# A nanobody against an HPr-related protein

The target is an HPr-related phosphotransferase system protein from Eubacteriales, and the starting design is a 118-residue nanobody.

Target: MKTLTARIKVPEGLHVKPASKIFMEARKYGCRITAFGSERQADCKNIMELLSLEAAFGEELRFEFDGAGEEKAREAFKLLLRET

Starting design: QVQLQESGGGLVQPGGSLRLSCIASGRTDANDTPGWFRQVPGKERTFVSGISPSSRRDYYVNSVKGRFTISRDRAKNTVYLQMNSLKPEDTAVYYCAAIEEGIDFLYWGQGTQVTVSS

Predicted starting complex, target first:
């Protein structure tokens, strides 16, 4: 299992566009990818769960990558989340 | 490809109720993920409510929890949003949306105006 913590850098928060980018990236890997917000968690392969996090600008999310390709998935998310 | 059409919007007084409908036409999948979004002029569309077919859970943003109820009639290819205890801040254009499995897109309807005003 690998982990990554990142802050939401989009002023509108985790709205449709950034949530879609996370969703599409997560689908490239076989591992389970879970995002943890302050009150909720989301399967990153389920866009409605991602949107339900309601992650605001500056909010810190913790990601867990568990399974096949977990290291590559974490590295890809590290780059993706620099701009989200 | 999926086409969505919203209906049921209108003008209502605070505390009132409306029921929105979203009829899907074209190719529909058991794996599509239906949802409702809303947009206030000058702002981005924001999530309101959605259904995950796989988890069998309904999802709501905190501002509408306990007041709005999403439901789906698969036989009619229709998704509903029951909106109770409406407030002026619920005033927006409401859009339904779906993700078609394997395409990585959200499909949007044309929107229906909801106005909550005295």
């Amino acid at each position: 299992m690998k982990t990554l913590t990142a802050r939401i850098k989009v002023p509108e928060g985790l709205h449709v566009k950034p949530a879609s980018k996370i969703f599409m990236e997560a689908r490239k890997y076989g591992c389970r990818i879970t995002a943890f917000g302050s009150e909720r968690q989301a399967d990153c392969k389920n866009i409605m769960e991602l949107l339900s996090l309601e992650a605001a600008f500056g909010e810190e999310l913790r990601f867990e990558f568990d399974g096949a390709g977990e290291e590559k998935a974490r590295e890809a998310f590290k780059l993706l989340l620099r701009e989200t | 490809q999926v086409q969505l059409q919203e209906s049921g919007g209108g003008l209502v007084q605070p505390g009132g109720s409306l029921r929105l409908s979203c009829i899907a036409s074209g190719r529909t999948d058991a794996n599509d993920t239906p949802g409702w979004f809303r947009q206030v002029p000058g702002k981005e569309r924001t999530f309101v409510s959605g259904i995950s077919p796989s988890s069998r859970r309904d999802y709501y943003v905190n501002s509408v929890k306990g007041r709005f109820t999403i439901s789906r009639d698969r036989a009619k290819n229709t998704v509903y949003l029951q909106m109770n205890s409406l407030k002026p801040e619920d005033t927006a254009v409401y859009y339904c949306a779906a993700i078609e499995e394997g395409i990585d897109f959200l499909y949007w309807g044309q929107g229906t105006q909801v106005t909550v005003s005295s």

Numbering is sequential along each chain, not by an antibody scheme. All structures and effects on binding here are computed predictions, not measurements.

The binder lies against the target's helices. Its framework residues Phe37 and Phe47 together cover the target's Val16, Met48, Leu51 and Ser52, while its Tyr60 backbone and Asn62 hydrogen-bond to the target's Arg40. The CDR loops reach target residues 46–49 and Met24. Each variant is compared with the reference, the best design so far.

## CDR2 and the target's Glu49

The first variant, A30E+S54N+S55T+R56G, changes binder residues that have no stable target contact. Predicted binding is essentially unchanged, and the reference stays. The replacements make no lasting contact either, which probably explains the indifference.

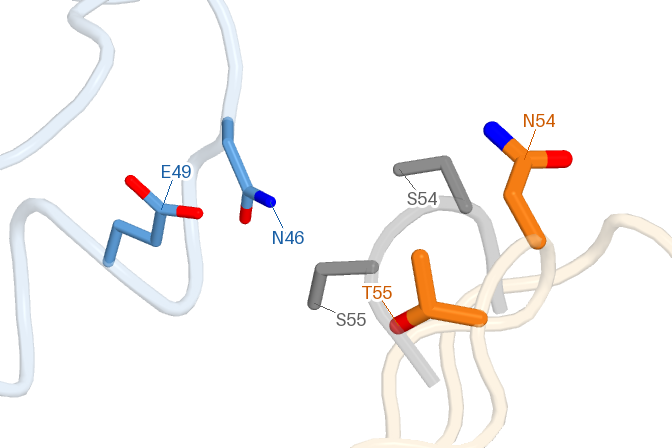
S55T and S54N near the target's Asn46 and Glu49, with old side chains gray, new ones orange and target residues blue. The close-ups each come from a single predicted structure, whose polar contacts are dashed; the discussion ignores those that don't recur across predictions.

Y59Q replaces a CDR2 tyrosine that lies against the target's Met48 and Glu49 and hydrogen-bonds to the latter. Predicted binding is greatly reduced, and no reliable pose emerges. Glutamine can hydrogen-bond but presumably cannot replace the ring's broad surface.

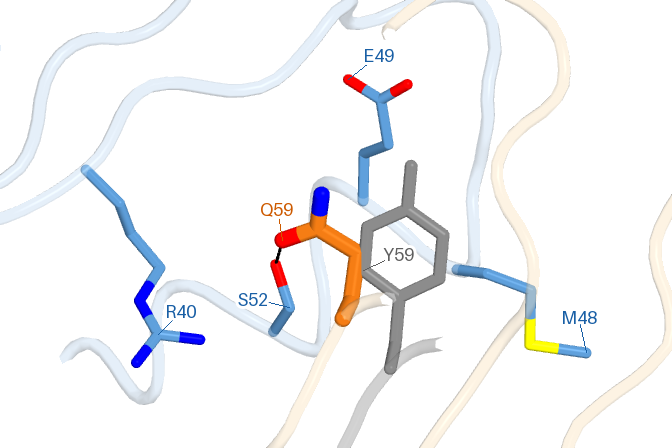
Y59Q with the target's Arg40, Met48, Glu49 and Ser52.

Y59T puts a short, branched side chain at the same Met48 and Glu49 contact. This is a far poorer predicted binder, again without a dependable pose. Threonine keeps a hydroxyl but likely lacks the reach to use it.

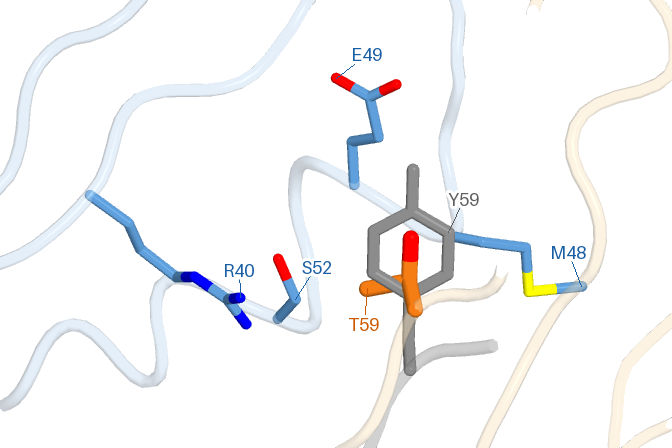
Y59T with the target's Arg40, Met48, Glu49 and Ser52.

S54N+Y59K+I99Y+G102A alters that tyrosine, the free Ser54, and two CDR3 residues: Ile99, which rests on the target's Ile47, and Gly102, which grazes its Arg27. Predicted binding falls sharply, and the binder cannot be placed with confidence. Losing Tyr59 could suffice, though the edits are not separated.

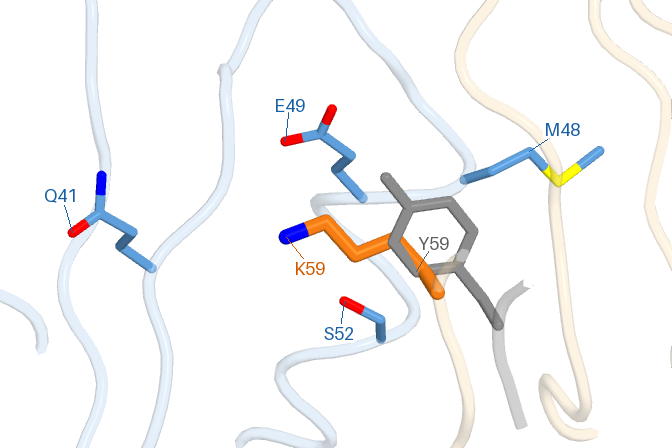
Y59K with the target's Gln41, Met48, Glu49 and Ser52.

## Around the target's Met48 and Asn46

T33E+P53F changes CDR1's Thr33, which touches the target's Met48, and CDR2's Pro53, which has no stable contact. Predicted binding is greatly improved, and this variant becomes the reference. Glu33 still touches Met48 and Phe53 makes no lasting contact, so the contacts neither explain the gain nor assign it to one edit.

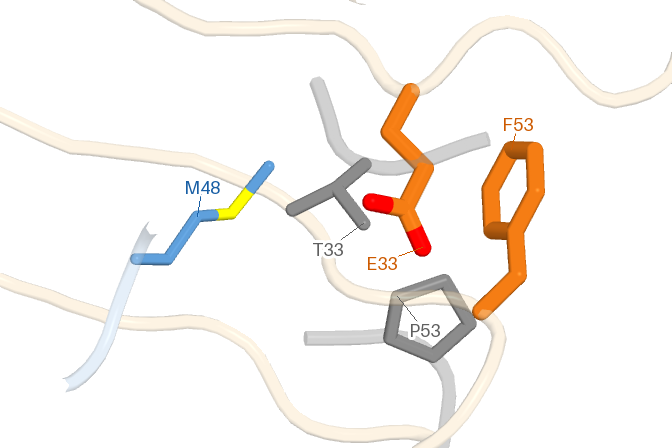
T33E and P53F with the target's Met48.

In S52D+F105E, the binder's Ser52 starts out brushing the target's Asn46 and Met48, and its Phe105 has no persistent contact. The variant is a much poorer predicted binder. Asp52 hydrogen-bonds to Asn46, while Glu105 finds no partner. Added negative charge near a target bearing Asp43 and Glu49 may cost more than the bond returns.

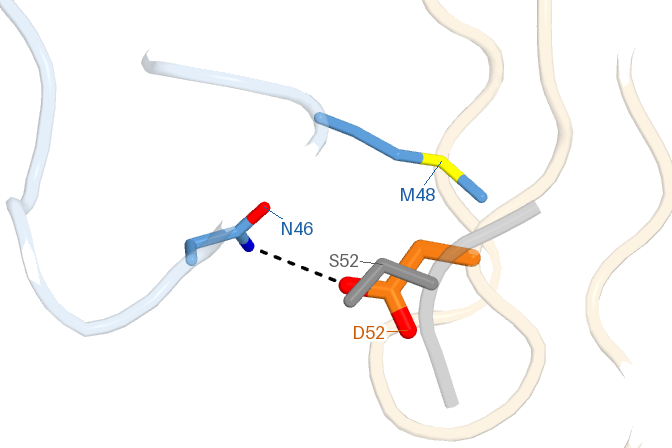
S52D with the target's Asn46 and Met48.

S52N+E101R+G102N+F105E revisits both positions and adds Glu101, which forms a salt bridge with the target's Arg27, and Gly102, which skims its Met24 and Arg27. Predicted binding is reduced. Arg101 keeps only a backbone hydrogen bond to Arg27, Asn52 just grazes Asn46, Asn102 and Glu105 hold no contact, and Glu33 leaves Met48. Trading a salt bridge for like charges plausibly contributes.

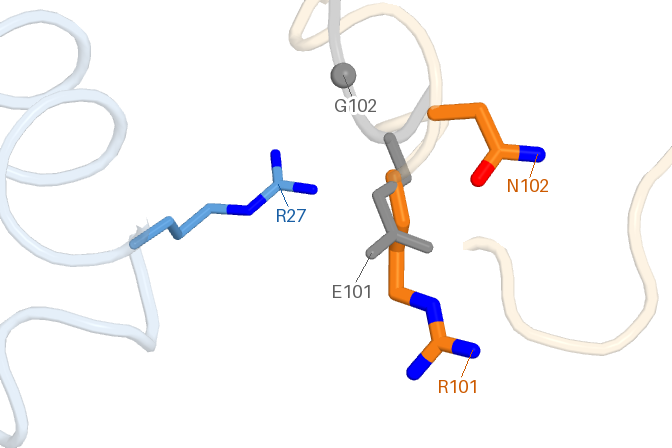
E101R and G102N with the target's Arg27.

Y59E puts an acid where tyrosine meets the target's Met48 and Glu49. Predicted binding drops steeply. Glu59 touches both and hydrogen-bonds to the target's Ser52, but sets its negative charge beside Glu49. Elsewhere, Glu33 loses Met48, while the binder's Ser54 bonds to Asn46 and its Arg57 pairs with Glu49. Repulsion and the missing ring likely outweigh these additions.

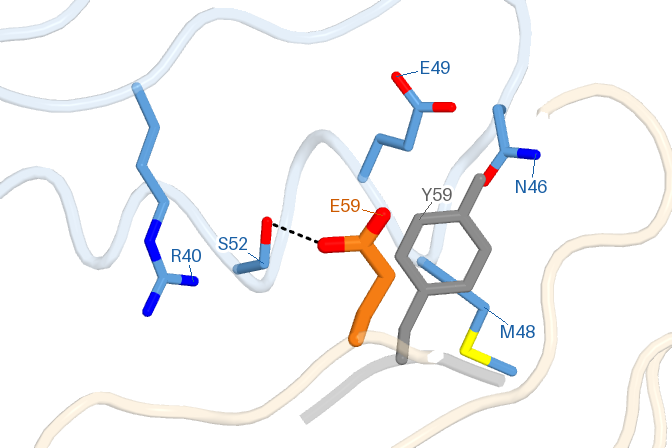
Y59E with the target's Arg40, Asn46, Met48, Glu49 and Ser52.

I51L+Y59F swaps the binder's Ile51, in marginal contact with Met48, and removes the tyrosine hydroxyl that bonds to Glu49. The result is a poorer predicted binder. The pose shifts: Phe59 lies against the target's Glu49 and Ser52, off Met48, while Leu51 still only grazes Met48. The hydroxyl may help fix the binder's position, although the edit at 51 could also matter.

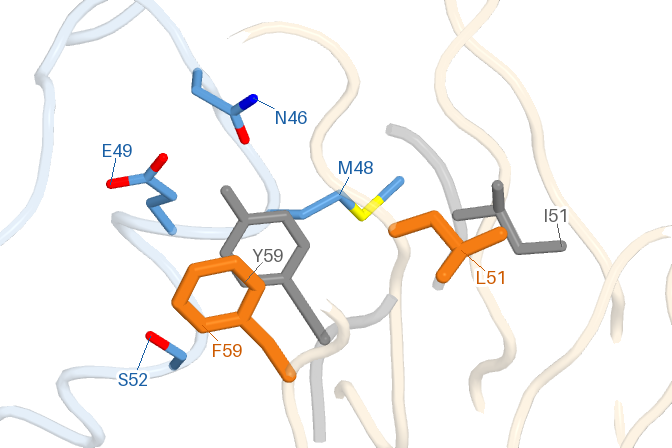
Y59F and I51L with the target's Asn46, Met48, Glu49 and Ser52.

E33M+F105Y replaces the binder's glutamate against Met48 and its unengaged Phe105. Predicted binding is reduced. Met33 keeps the Met48 contact, Tyr105 makes none, and the binder's Asp104 gains one with the target's Met24. These contacts do not account for the decline.

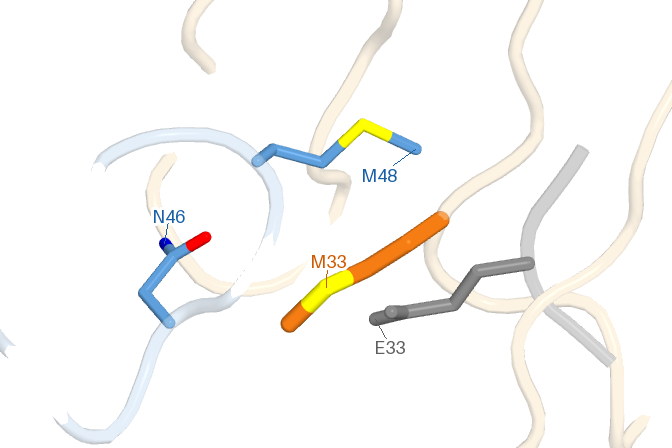
E33M with the target's Asn46 and Met48.

Y59W+G102D enlarges the ring against Met48 and Glu49 and replaces the glycine near the target's Met24 and Arg27. This variant is a poorer predicted binder. Trp59 covers Met48, Glu49 and the target's Ser52 without hydrogen-bonding to Glu49, though the binder's Arg57 gains a salt bridge there. Asp102 has no stable contact. As with phenylalanine, a ring without the hydroxyl seems insufficient, but neither was tried alone.

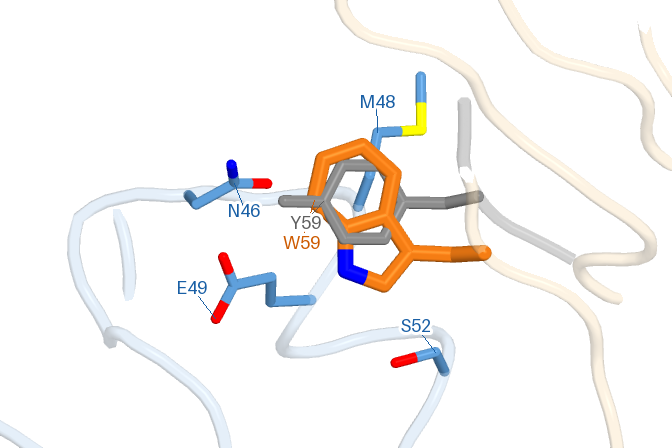
Y59W with the target's Asn46, Met48, Glu49 and Ser52.

S52Y adds bulk where the binder's serine lightly touches Asn46 and Met48. Predicted binding is reduced. Tyr52 rests against Asn46, Tyr59 gains a hydrogen bond to it, and Arg57 pairs with Glu49. Every replacement tried at 52 is larger than serine and appears in a poorer variant, so space may be limited.

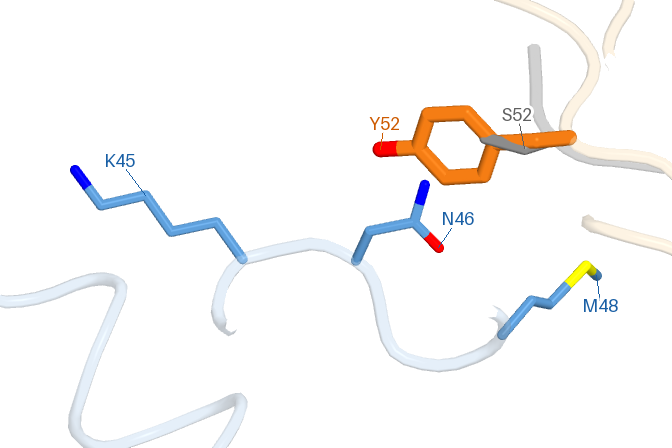
S52Y with the target's Lys45, Asn46 and Met48.

I51S shrinks a binder residue at the fringe of Met48. Predicted binding declines. Ser51 remains at that fringe, Tyr59 gains a bond to Asn46, and Glu33 loses Met48. Hydrophobic bulk at 51 may support CDR2 from within the binder.

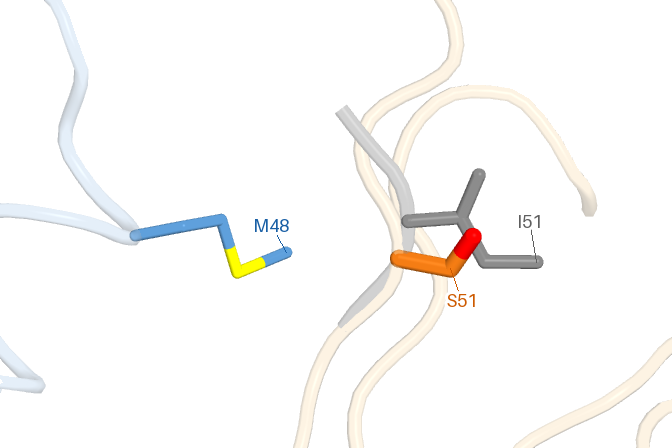
I51S with the target's Met48.

## CDR3 and the target's Ser20 to Met24

D104P replaces a CDR3 aspartate that has no stable contact in the reference. Predicted binding is improved, and the variant becomes the reference. Pro104 nestles against the target's Ser20, Phe23 and Met24, although Glu33 loses Met48. A rigid, nonpolar ring probably suits this largely hydrophobic helix face better than a charge.

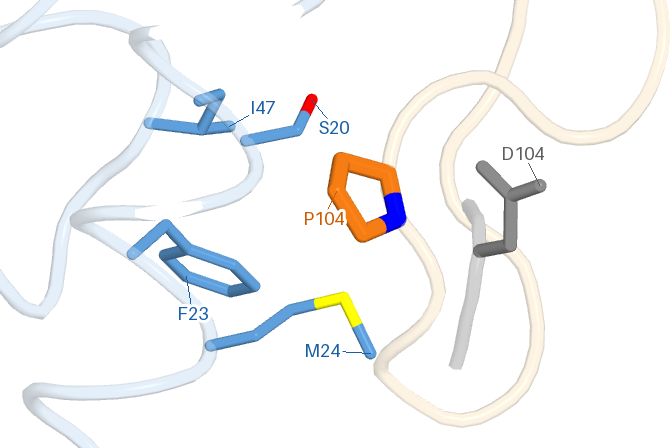
D104P, with the old binder laid onto the new pose, beside the target's Ser20, Phe23, Met24 and Ile47.

S55G+D58T+I99D+P104D removes that proline and the Ile99 against the target's Ile47. It also changes Ser55, which grazes Asn46 and Glu49, and the free Asp58. Predicted binding is greatly reduced, with no trustworthy pose. Earlier references tolerate Asp104, so the reversal alone seems insufficient; a charge at 99, facing Ile47, is a likely further cost.

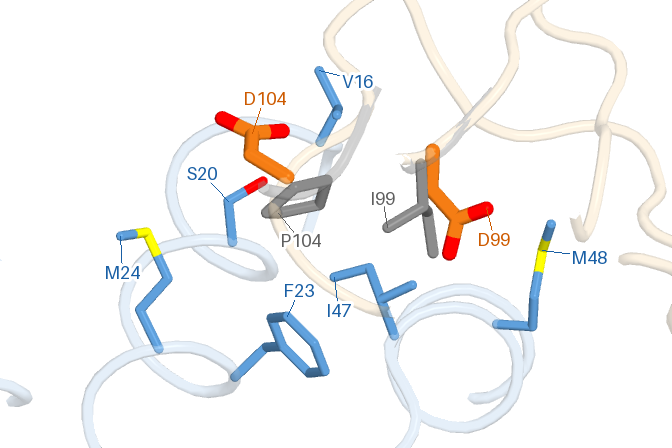
P104D and I99D with the target's Val16, Ser20, Phe23, Met24, Ile47 and Met48.

## CDR2 and the target's loop at Asn46

D32L+I51F+S54R+R56G changes the binder's unengaged Asp32 and Arg56, along with Ile51 and Ser54, which brush Met48 and Asn46 respectively. This is a better predicted binder and becomes the reference. Arg54 forms a salt bridge with the target's Asp43 and lies along its Lys45 and Asn46. Phe51 only grazes Met48, Leu32 and Gly56 make no stable contact, and Pro104 takes over Ile47 from Ile99. The salt bridge is a plausible contributor, but no variant isolates it.

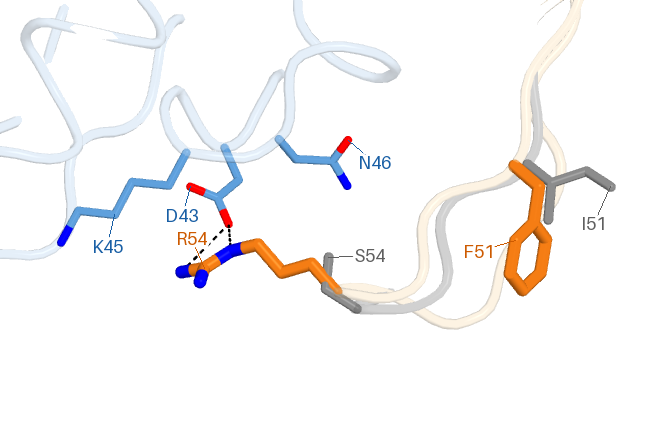
S54R and I51F with the target's Asp43, Lys45 and Asn46.

## The resulting design

The best design carries D32L+T33E+I51F+P53F+S54R+R56G+D104P. It is a far better predicted binder than the start, with a confidently modelled interface.

Final design: QVQLQESGGGLVQPGGSLRLSCIASGRTDANLEPGWFRQVPGKERTFVSGFSFRSGRDYYVNSVKGRFTISRDRAKNTVYLQMNSLKPEDTAVYYCAAIEEGIPFLYWGQGTQVTVSS

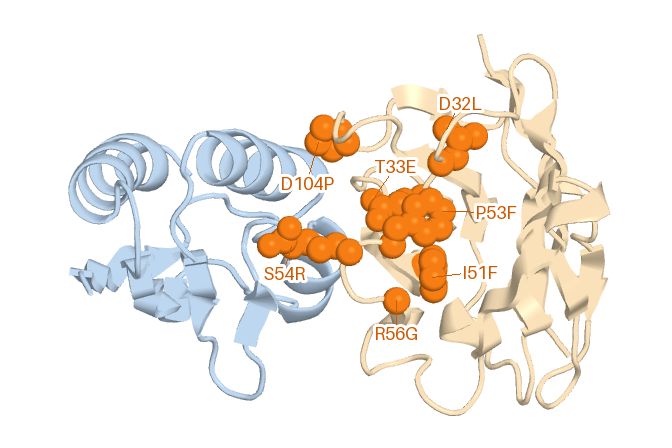
The final complex, with the target pale blue, the binder pale orange and side chains that differ from the start as orange spheres.

## What this target wants

The predictions favor nonpolar cover for the target's Val16, Ile47, Met48 and Leu51, supplied in the final design by the binder's Phe37, Phe47 and Phe105. Proline at 104 extends that cover to Phe23 and Met24. The clearest preference is tyrosine at 59, with its ring against Met48 and its hydroxyl available to Glu49 and Asn46.

At the polar rim, the predictions favor a small serine at binder position 52 beside Asn46 and, less certainly, arginine at 54 reaching Asp43. The framework's Tyr60 backbone and Asn62 hold the target's Arg40, though they were never varied. Glu33 and Phe53 are worth keeping together, despite their unexplained benefit.

The predictions argue against replacing Tyr59, enlarging position 52 or making 51 small and polar. On weaker evidence from combined edits, they also disfavor acids at 99 and 105 and a positive charge at 101, facing the target's Arg27. An added hydrogen bond or salt bridge is no guarantee, since several poorer predicted binders gain one.